# Minibinder changes against a Thermofilum Mrr domain protein

The target was the restriction endonuclease type IV Mrr domain-containing protein from Thermofilum, or possibly one domain of it.

Target sequence: MKKLQDFASEEEAYKYVSHVLSEKGYKVKRIMSGKGKQSPDADIELEKNNEKIAIEVKYFKDAPKFYLGLDEALALLLHGYDKVYLLHVLDTALSDKCENHVSKALAIINLTPIGYMFMIGRGDPKILREALRNPLKMDPHLHESHSQSIH

Starting binder sequence: MSEKRKKRREQYIIALMNLIKALKPFKKVDDDDKVFKKLKEAAKLLKEANEEAEEILEKFVKELAKEKKQ

Predicted starting complex, target first:
């Protein structure tokens, strides 16, 4: 009856995000059930322009940690995704901590190929930094030089 | 050339795994500024690993061009 949180759980948060992305026309391929904690699969998997895109989601109710989920997002680079994003969802109650949280997160994430997305409450997820192409899957500069050869 | 690309990927994977490992102990650390400083250093190493791999390839291509001397 009295829900002081925007989402009951992190799973409810990424299911909401998946729905919003689907309404925007993204092809959402899979959503994790919240089980299989050691699974290499992303919370949200989607396809756009024949690219396999992973989104790792972290929902903060109390004390936001700007680095949380970054290890999981980095690990996804090892699992065949073309692009990987980290999405931080801050509960509306944490609105006053948003600027500092995002500033610190971006300062670290901008040194990685991980994209960064951000959302407050049941809002609209925003991309604050576009993901770079996964360096382990393809290097367009070097790959184009050598991919024409059978060798 | 493909040997150089394999080595570059391996070096990047090592740097990536080191950053992932560096993130794990911070679950109990309450000092965000201390965590930020350590993560920034680890992430710089990841970025340098990618840049170093690209430099190795560039040098290799330049050496091939030189040896095409005749």
């Amino acid at each position: 009856m009295k829900k002081l949180q925007d989402f009951a759980s992190e799973e409810e948060a990424y299911k909401y995000v998946s729905h919003v992305l689907s309404e925007k026309g993204y092809k959402v391929k899979r959503i994790m059930s919240g089980k299989g904690k050691q699974s290499p699969d992303a919370d949200i998997e989607l396809e756009k322009n024949n690219e396999k895109i992973a989104i790792e989601v972290k929902y903060f109710k109390d004390a936001p940690k700007f680095y949380l989920g970054l290890d999981e997002a980095l690990a996804l680079l090892l699992h065949g995704y073309d692009k990987v994003y980290l999405l931080h969802v801050l509960d509306t109650a944490l609105s006053d901590k948003c600027e500092n949280h995002v500033s610190k997160a971006l300062a670290i994430i901008n040194l990685t190929p991980i994209g960064y997305m951000f959302m407050i409450g049941r809002g609209d997820p925003k991309i604050l930094r576009e993901a770079l192409r996964n360096p382990l899957k393809m290097d367009p500069h070097l790959h184009e030089s050598h991919s024409q050869s059978i060798h | 050339m493909s040997e150089k690309r394999k080595k570059r990927r391996e070096q990047y994977i090592i740097a990536l795994m080191n950053l992932i490992k560096a993130l794990k102990p911070f679950k109990k650390v309450d000092d965000d500024d201390k965590v930020f400083k350590k993560l920034k250093e680890a992430a710089k190493l990841l970025k340098e690993a990618n840049e170093e791999a690209e430099e190795i390839l560039e040098k290799f291509v330049k050496e091939l061009a030189k040896e095409k001397k005749q």

Every gain, loss and neutral effect described here, like every structure, was estimated by computation and not measured.

## The contacts around target P135, L136 and I108

The first mutant made the binder changes Y12I/K44G/L57F. Y12 had rested on target P135 and L136, K44 had grazed target L111, and L57 had lacked a regular partner. The set was predicted to be harmless, and the starting design remained the incumbent. I12 kept the tyrosine's partners, suggesting that a ring was not essential there. Binder F57 reached target P140, L46 added target P113, and K47 formed a backbone-to-backbone hydrogen bond with target L111, all without a net benefit.

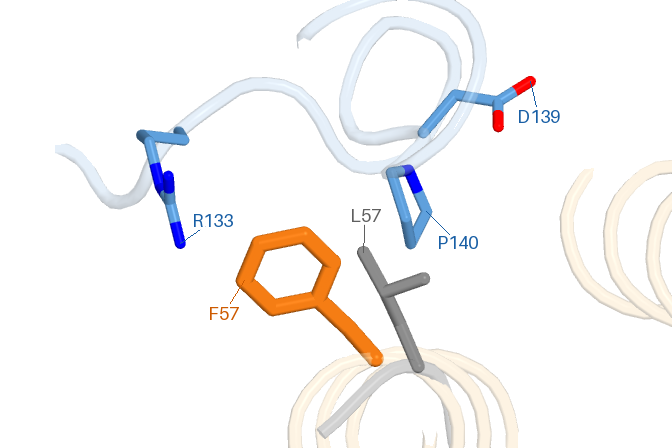
L57F is shown with target R133, D139 and P140, with the old side chain gray, the new one orange and the target's residues blue. The close-ups each come from a single predicted structure, whose polar contacts are dashed; a bond that most other predictions lack is treated as absent in the text.

L39F/L46A altered two leucines on the binder's second helix, where L39 had lain against target Y67 and I108, and L46 against target T112. This mutant ranked worse. It could not be placed reliably on the target, so its contacts were unknown. Phenylalanine may have crowded a site suited to leucine, or alanine may have left T112 uncovered.

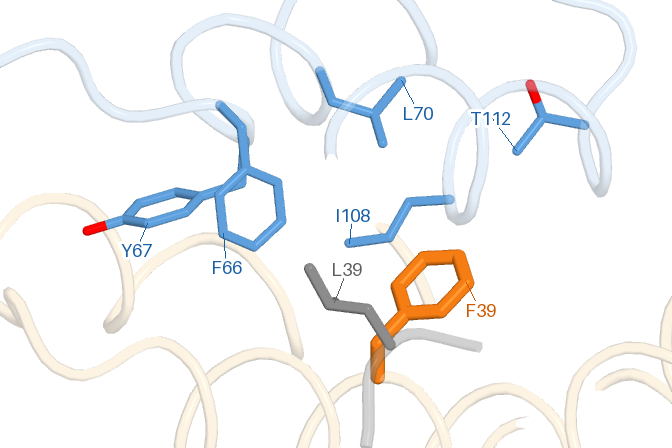
Binder L39F is shown among target F66, Y67, L70, I108 and T112.

R5H replaced an arginine early in the binder's first helix that had made no lasting contact with the target. The ranking was essentially unchanged. Histidine found no partner either, which probably explained the indifference.

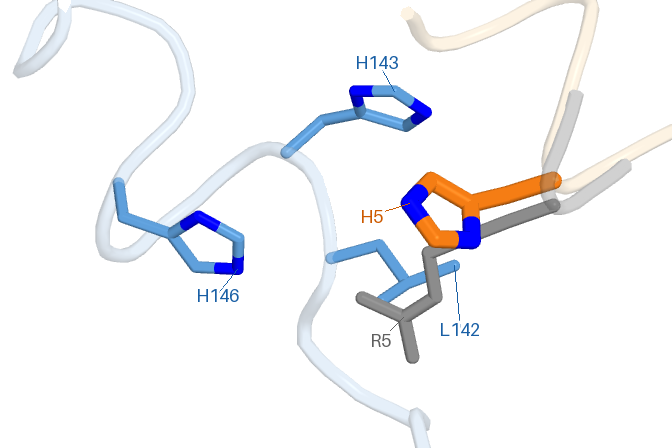
Binder R5H appears with target L142, H143 and H146.

Binder R9 had donated a hydrogen bond to the backbone of target L136, and R9K substituted a different positive side chain. The predicted effect was neutral. Lysine leaned against L136 instead, so the hydrogen bond appeared to be replaceable by simple packing.

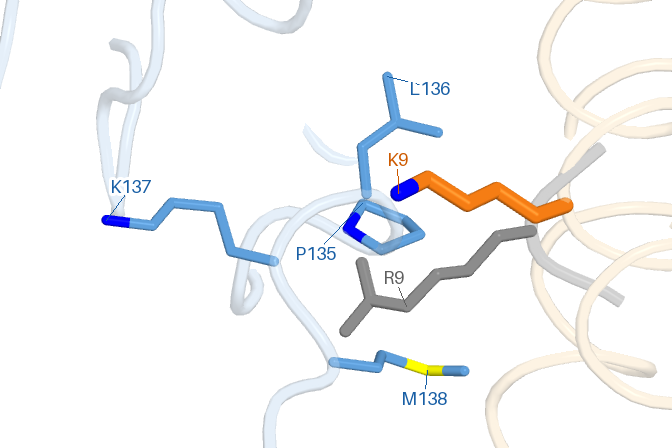
Binder R9K is shown beside target P135, L136, K137 and M138.

Y12M/I13K/I20S ran along the binder's first helix. Y12 had touched target P135 and L136, I13 had touched L136, and I20 had covered target L74 and A75. The result was a poorer predicted binder, with no dependable bound structure. Putting a charged and a small polar residue where isoleucines had met nonpolar surface was a plausible cause, although no single change could be blamed.

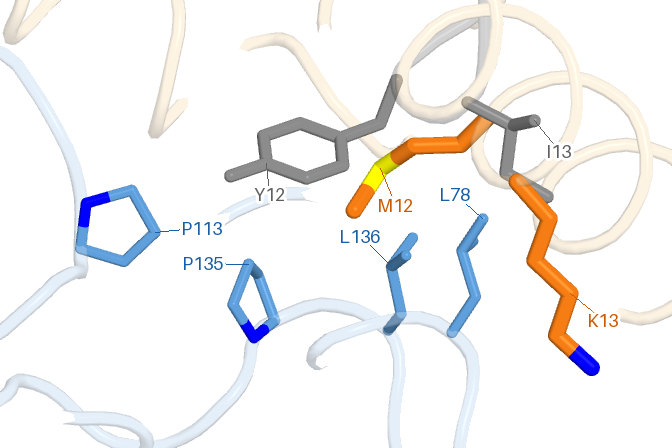
Binder Y12M and I13K are drawn with target L78, P113, P135 and L136.

In R8Q/I13V/L46R, the binder's original R8 had brushed target D139, while I13 and L46 had sat on target L136 and T112, respectively. The combination was predicted to diminish binding. Its placement was uncertain. A long, charged arginine may have fitted badly beside T112, but the other two changes could also have contributed.

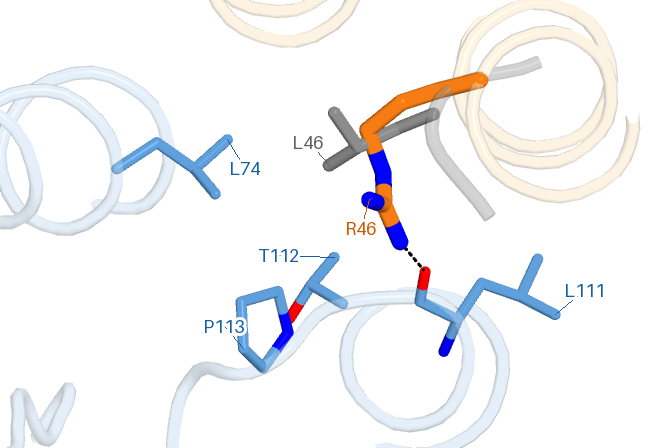
Binder L46R is shown near target L74, L111, T112 and P113.

## The surface around target F66 and Y67

F26Y/F36H changed two binder phenylalanines. F26 had contacted target Y67 through both packing and a backbone hydrogen bond, and F36 had nestled among target F66, K104, A107 and I108. The outcome was a predicted loss, and no trustworthy complex emerged. Both replacements were more polar than phenylalanine, and the smaller histidine may have filled the largely nonpolar site poorly, though their effects were not separated.

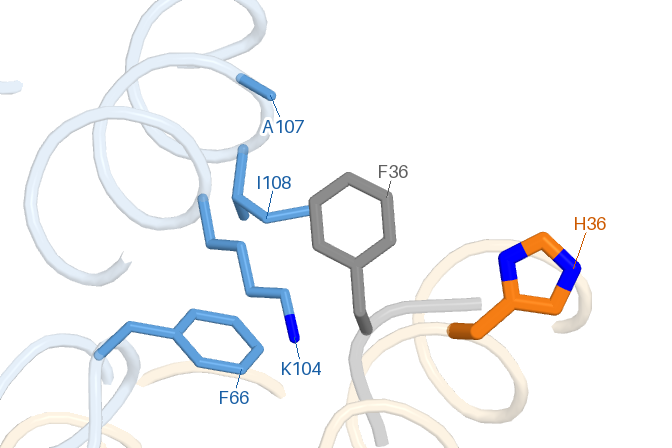
Binder F36H is overlaid on the earlier pose, with target F66, K104, A107 and I108.

F36Y alone added a hydroxyl to that same binder ring between target F66, K104, A107 and I108. It ranked level with the incumbent. Tyrosine retained all of those neighbors, and binder K27 picked up target L68. The site seemed to accept a hydroxyl as long as the six-membered ring remained.

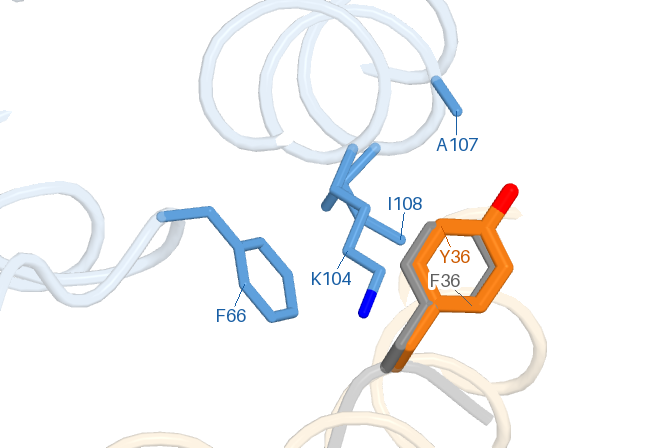
Binder F36Y is shown among target F66, K104, A107 and I108.

Next came M1F/V35I/L39D. Binder M1 had had no consistent partner, V35 had rested on target Y67, and L39 had spanned target Y67 and I108. These changes were predicted to be harmful, and the mutant had no well-defined position on the target. The cost of burying aspartate's charge was the likeliest reason. Together with L39F/L46A, this hinted that position 39 was sensitive to both shape and polarity, although neither mutant isolated it.

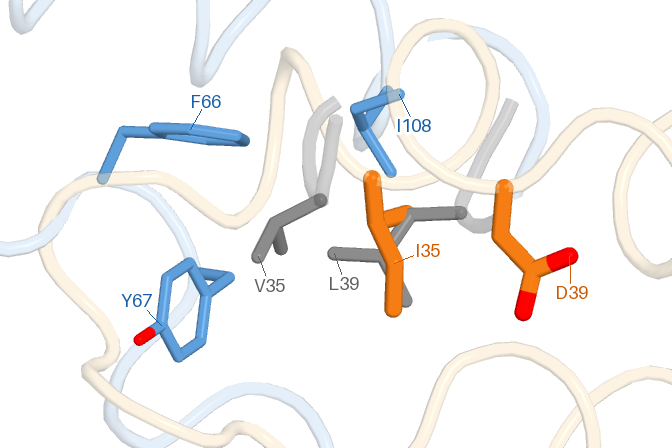
Binder L39D and V35I are overlaid on the earlier pose, with target F66, Y67 and I108.

## The target segment from L132 to H143

Y12F/N50R/E67Y involved both binder helices. Y12 had lain on target P135 and L136, N50 had only skimmed P135, and binder E67 had not engaged the target. The mutant ranked far better and became the incumbent.

F12 kept the same partners, while R50 stretched along target L132 and P135. Binder R5 also gained target P140, and V61 gained target H143, whereas the binder's new Y67 stayed unengaged. Fuller coverage of this target segment probably helped, but the credit could not be divided among the three changes.

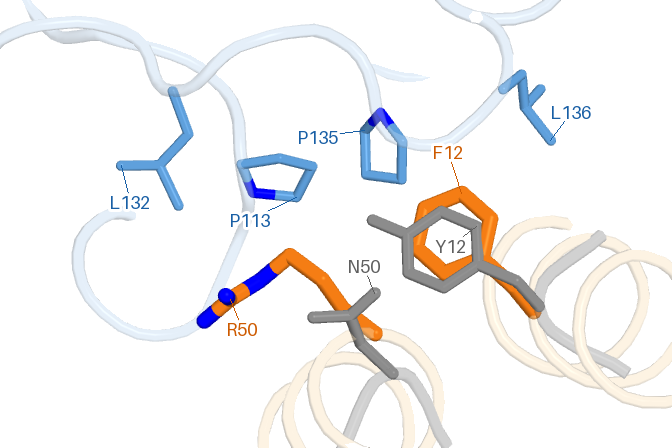
Binder Y12F and N50R are shown with target P113, L132, P135 and L136.

On this background, K6M replaced a binder lysine that had formed no persistent contact. Predicted binding stayed about the same, and the change was not kept. Methionine also remained off the target, so it apparently had little to contribute.

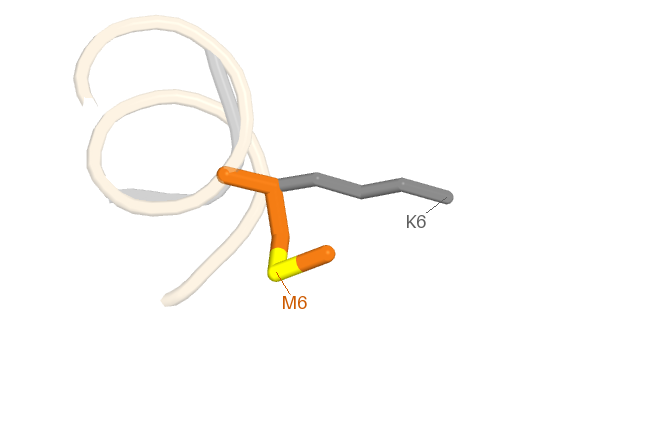
Binder K6M is shown with no target residue near enough to draw.

R5Q/I13E/L16A changed three contacts on the binder's first helix: R5 with target P140, I13 with target L136, and L16 with target L74, L77 and L78. A predicted loss followed. Q5 merely grazed target M138, and E13 and A16 touched only L78. Binder I20 added target D71, but R9 lost its hydrogen bond to L136. Stripping nonpolar bulk from the target's leucines was a likely cause, with each change's share unknown.

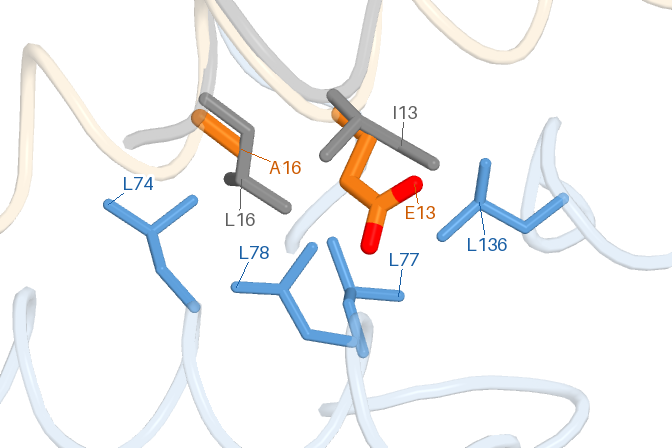
Binder L16A and I13E are drawn with target L74, L77, L78 and L136.

K6M/R9L paired the methionine at unengaged binder position 6 with a change to R9, which had lain against target L136 and hydrogen-bonded to its backbone. The pair was predicted to boost binding, and both changes were carried forward.

L9 settled on target P135 and L136, and M6 lightly touched those residues and target M138. Farther away, binder I20 gained target D71, and F26 lost its packing against target Y67. Since K6M alone had been neutral, the gain seemed to require R9L, perhaps with help from M6. A branched nonpolar side chain may have suited this proline and leucine surface better than arginine or lysine did.

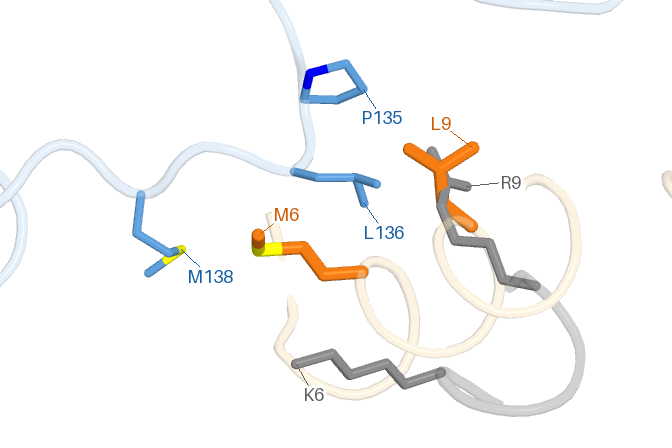
Binder R9L and K6M appear with target P135, L136 and M138, with the old binder overlaid on the new pose.

## The target helix around L70, D71 and L74

In the incumbent, binder I20 sat against target L70 and D71, and A43 made glancing contact with target L111. I20F/A43Q changed both, and it ranked far worse. F20 reached target L74 and I108 as well as L70 and D71, but the binder moved and Q43 found no partner. Binder L16 came away from L74, and K47 from L111. The ring may have made its extra contacts at the expense of the overall fit, although Q43 could have played a part.

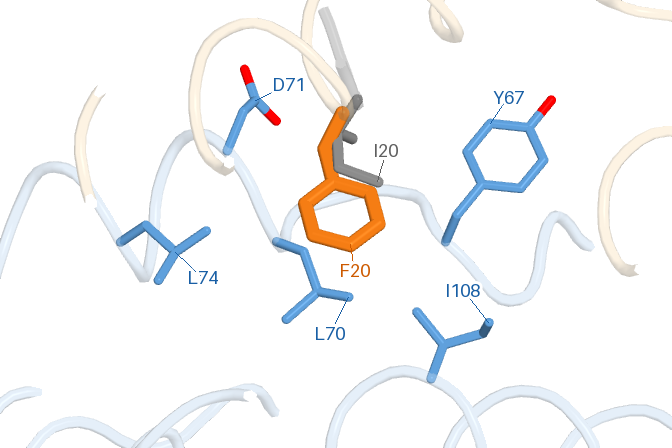
Binder I20F is shown among target Y67, L70, D71, L74 and I108.

I20W, on its own, put tryptophan in place of the binder isoleucine that met target L70 and D71. The predicted loss was large. No reliable bound arrangement was found, consistent with a site too tight for a bulky aromatic group.

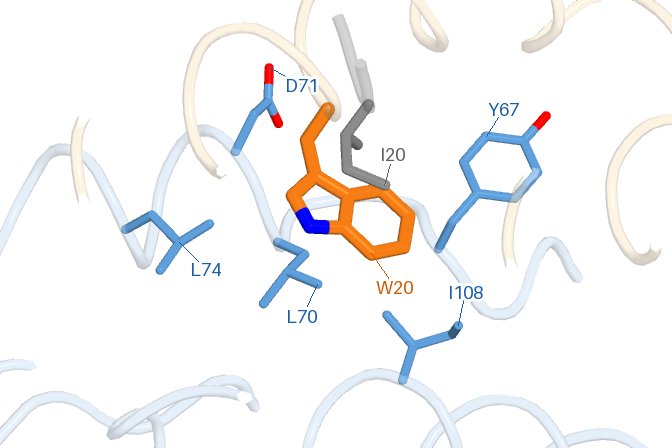
Binder I20W is drawn with target Y67, L70, D71, L74 and I108.

I20L exchanged the same isoleucine, against target L70 and D71, for its isomer. This mutant was a far poorer predicted binder. Leucine still touched both residues, but the binder shifted and its D32 parted from target F66. The local contacts did not explain so large an effect. Because size and hydrophobicity were nearly unchanged, the fit may have depended on isoleucine's branch next to the backbone, which leucine, phenylalanine and tryptophan all lacked.

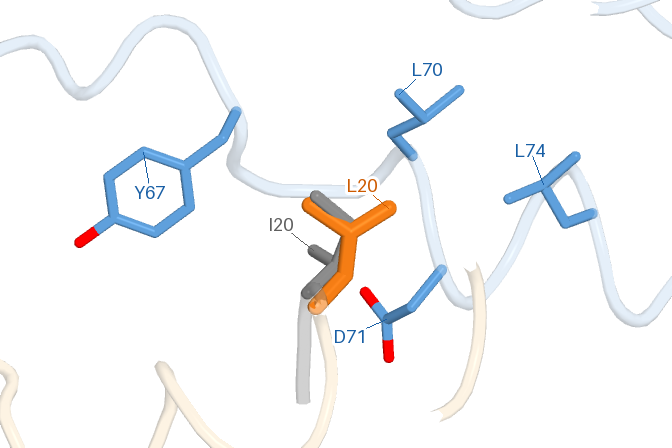
Binder I20L is shown beside target Y67, L70, D71 and L74.

## The flanks at target D139 and K65

A53Y enlarged an alanine on the binder's second helix that had had no stable contact with the target. The change was predicted to be helpful and joined the incumbent. Y53 lay against target P135 and hydrogen-bonded to target D139. Binder R5 formed a salt bridge with D139 too, L9 traded target L136 for L142, and F26 regained its packing with target Y67. Tyrosine probably spanned a gap that alanine could not, offering a ring to the proline and a hydroxyl to the aspartate.

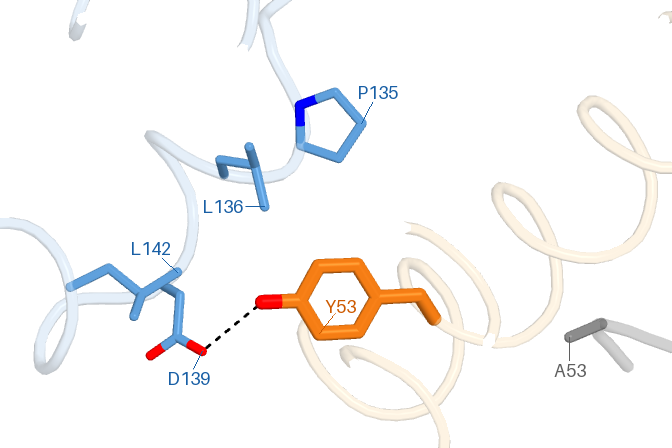
Binder A53Y appears with target P135, L136, D139 and L142, with the old binder overlaid on the new pose.

M17E/D33E/R50Q followed. Binder M17 had brushed target L78, D33 had formed a salt bridge with target K104, and R50 had rested on target P113 and P135. The mutant ranked neither better nor worse, so the incumbent stood. E17 made no lasting contact, E33 preserved the salt bridge, and Q50 kept both prolines, suggesting that packing mattered more than charge at position 50. Binder Y53 lost its hydrogen bond to target D139, which implied that this bond was dispensable.

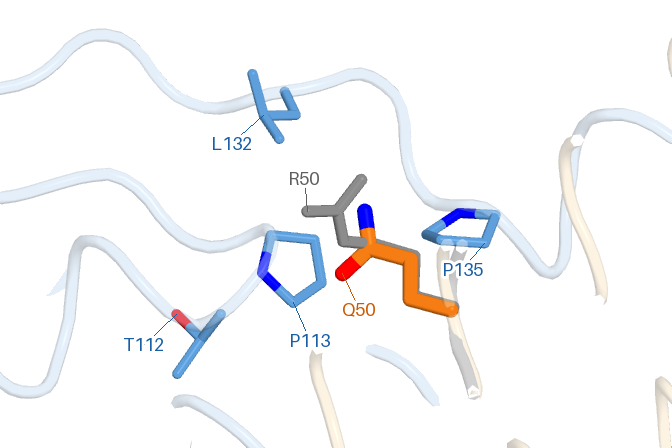
Binder R50Q is shown with target T112, P113, L132 and P135.

D30K/K68A reversed the charge of D30, a binder loop residue in light contact with target K65, and shortened binder K68, which had had no regular partner. It ranked worse and was not retained. Neither new residue engaged the target, and the binder changed position. Its M6 and L9 gained target P135 and its E10 gained target L136, but R5 lost the salt bridge to target D139, L9 left target L142, and F12 left P135. Repulsion between K30 and target K65 may have driven the movement, although K68A was not tested separately.

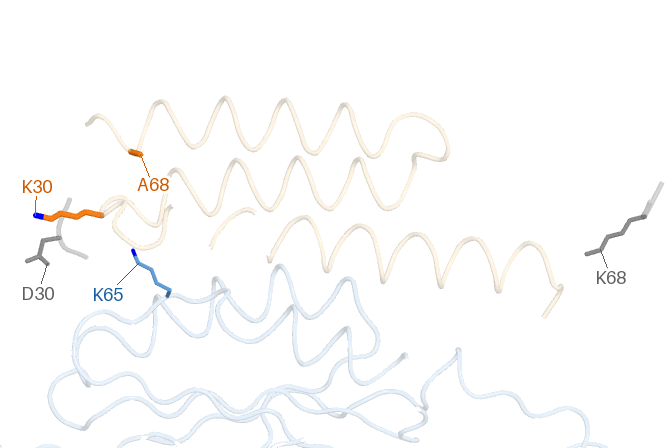
Binder D30K and K68A appear with target K65, with the old binder overlaid on the new pose.

## The whole interface

The best design overall carried K6M/R9L/Y12F/N50R/A53Y/E67Y. It ranked far better than the starting binder, and its interface was predicted with confidence.

Final binder sequence: MSEKRMKRLEQFIIALMNLIKALKPFKKVDDDDKVFKKLKEAAKLLKEAREEYEEILEKFVKELAKYKKQ

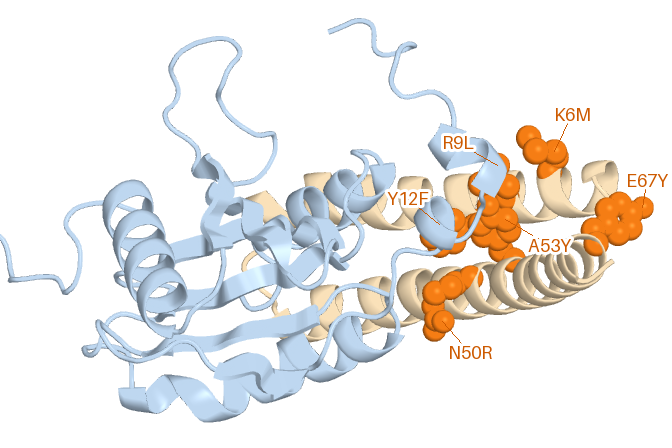
The final complex is shown with the target pale blue, the binder pale orange and the side chains that differ from the start as orange spheres.

The predictions favored a closely fitted nonpolar face across both binder helices. On the first, L16, L19, I20 and L23 covered the target helix from L70 to L78, and F26 met target Y67. On the second, V35, F36 and L39 covered the patch formed by target F66, Y67 and I108, while L46 met target T112. Binder position 20 strongly preferred isoleucine to every alternative tried, and position 36 accepted phenylalanine or tyrosine. Either aspartate or glutamate at binder position 33 paired with target K104.

The predicted gains all came with added packing around target P135. The favored binder had leucine at position 9, a nonpolar residue such as phenylalanine at 12, a long side chain such as arginine or glutamine at 50, and tyrosine at 53. Of these, only the tyrosine was shown to help as a single change.

The predictions argued most clearly against leucine or aromatic residues at binder position 20. Less certainly, because the changes came in groups, they disfavored charge at 13, alanine at 16, histidine at 36, aspartate or phenylalanine at 39, alanine or arginine at 46, and a positive residue at 30 near target K65.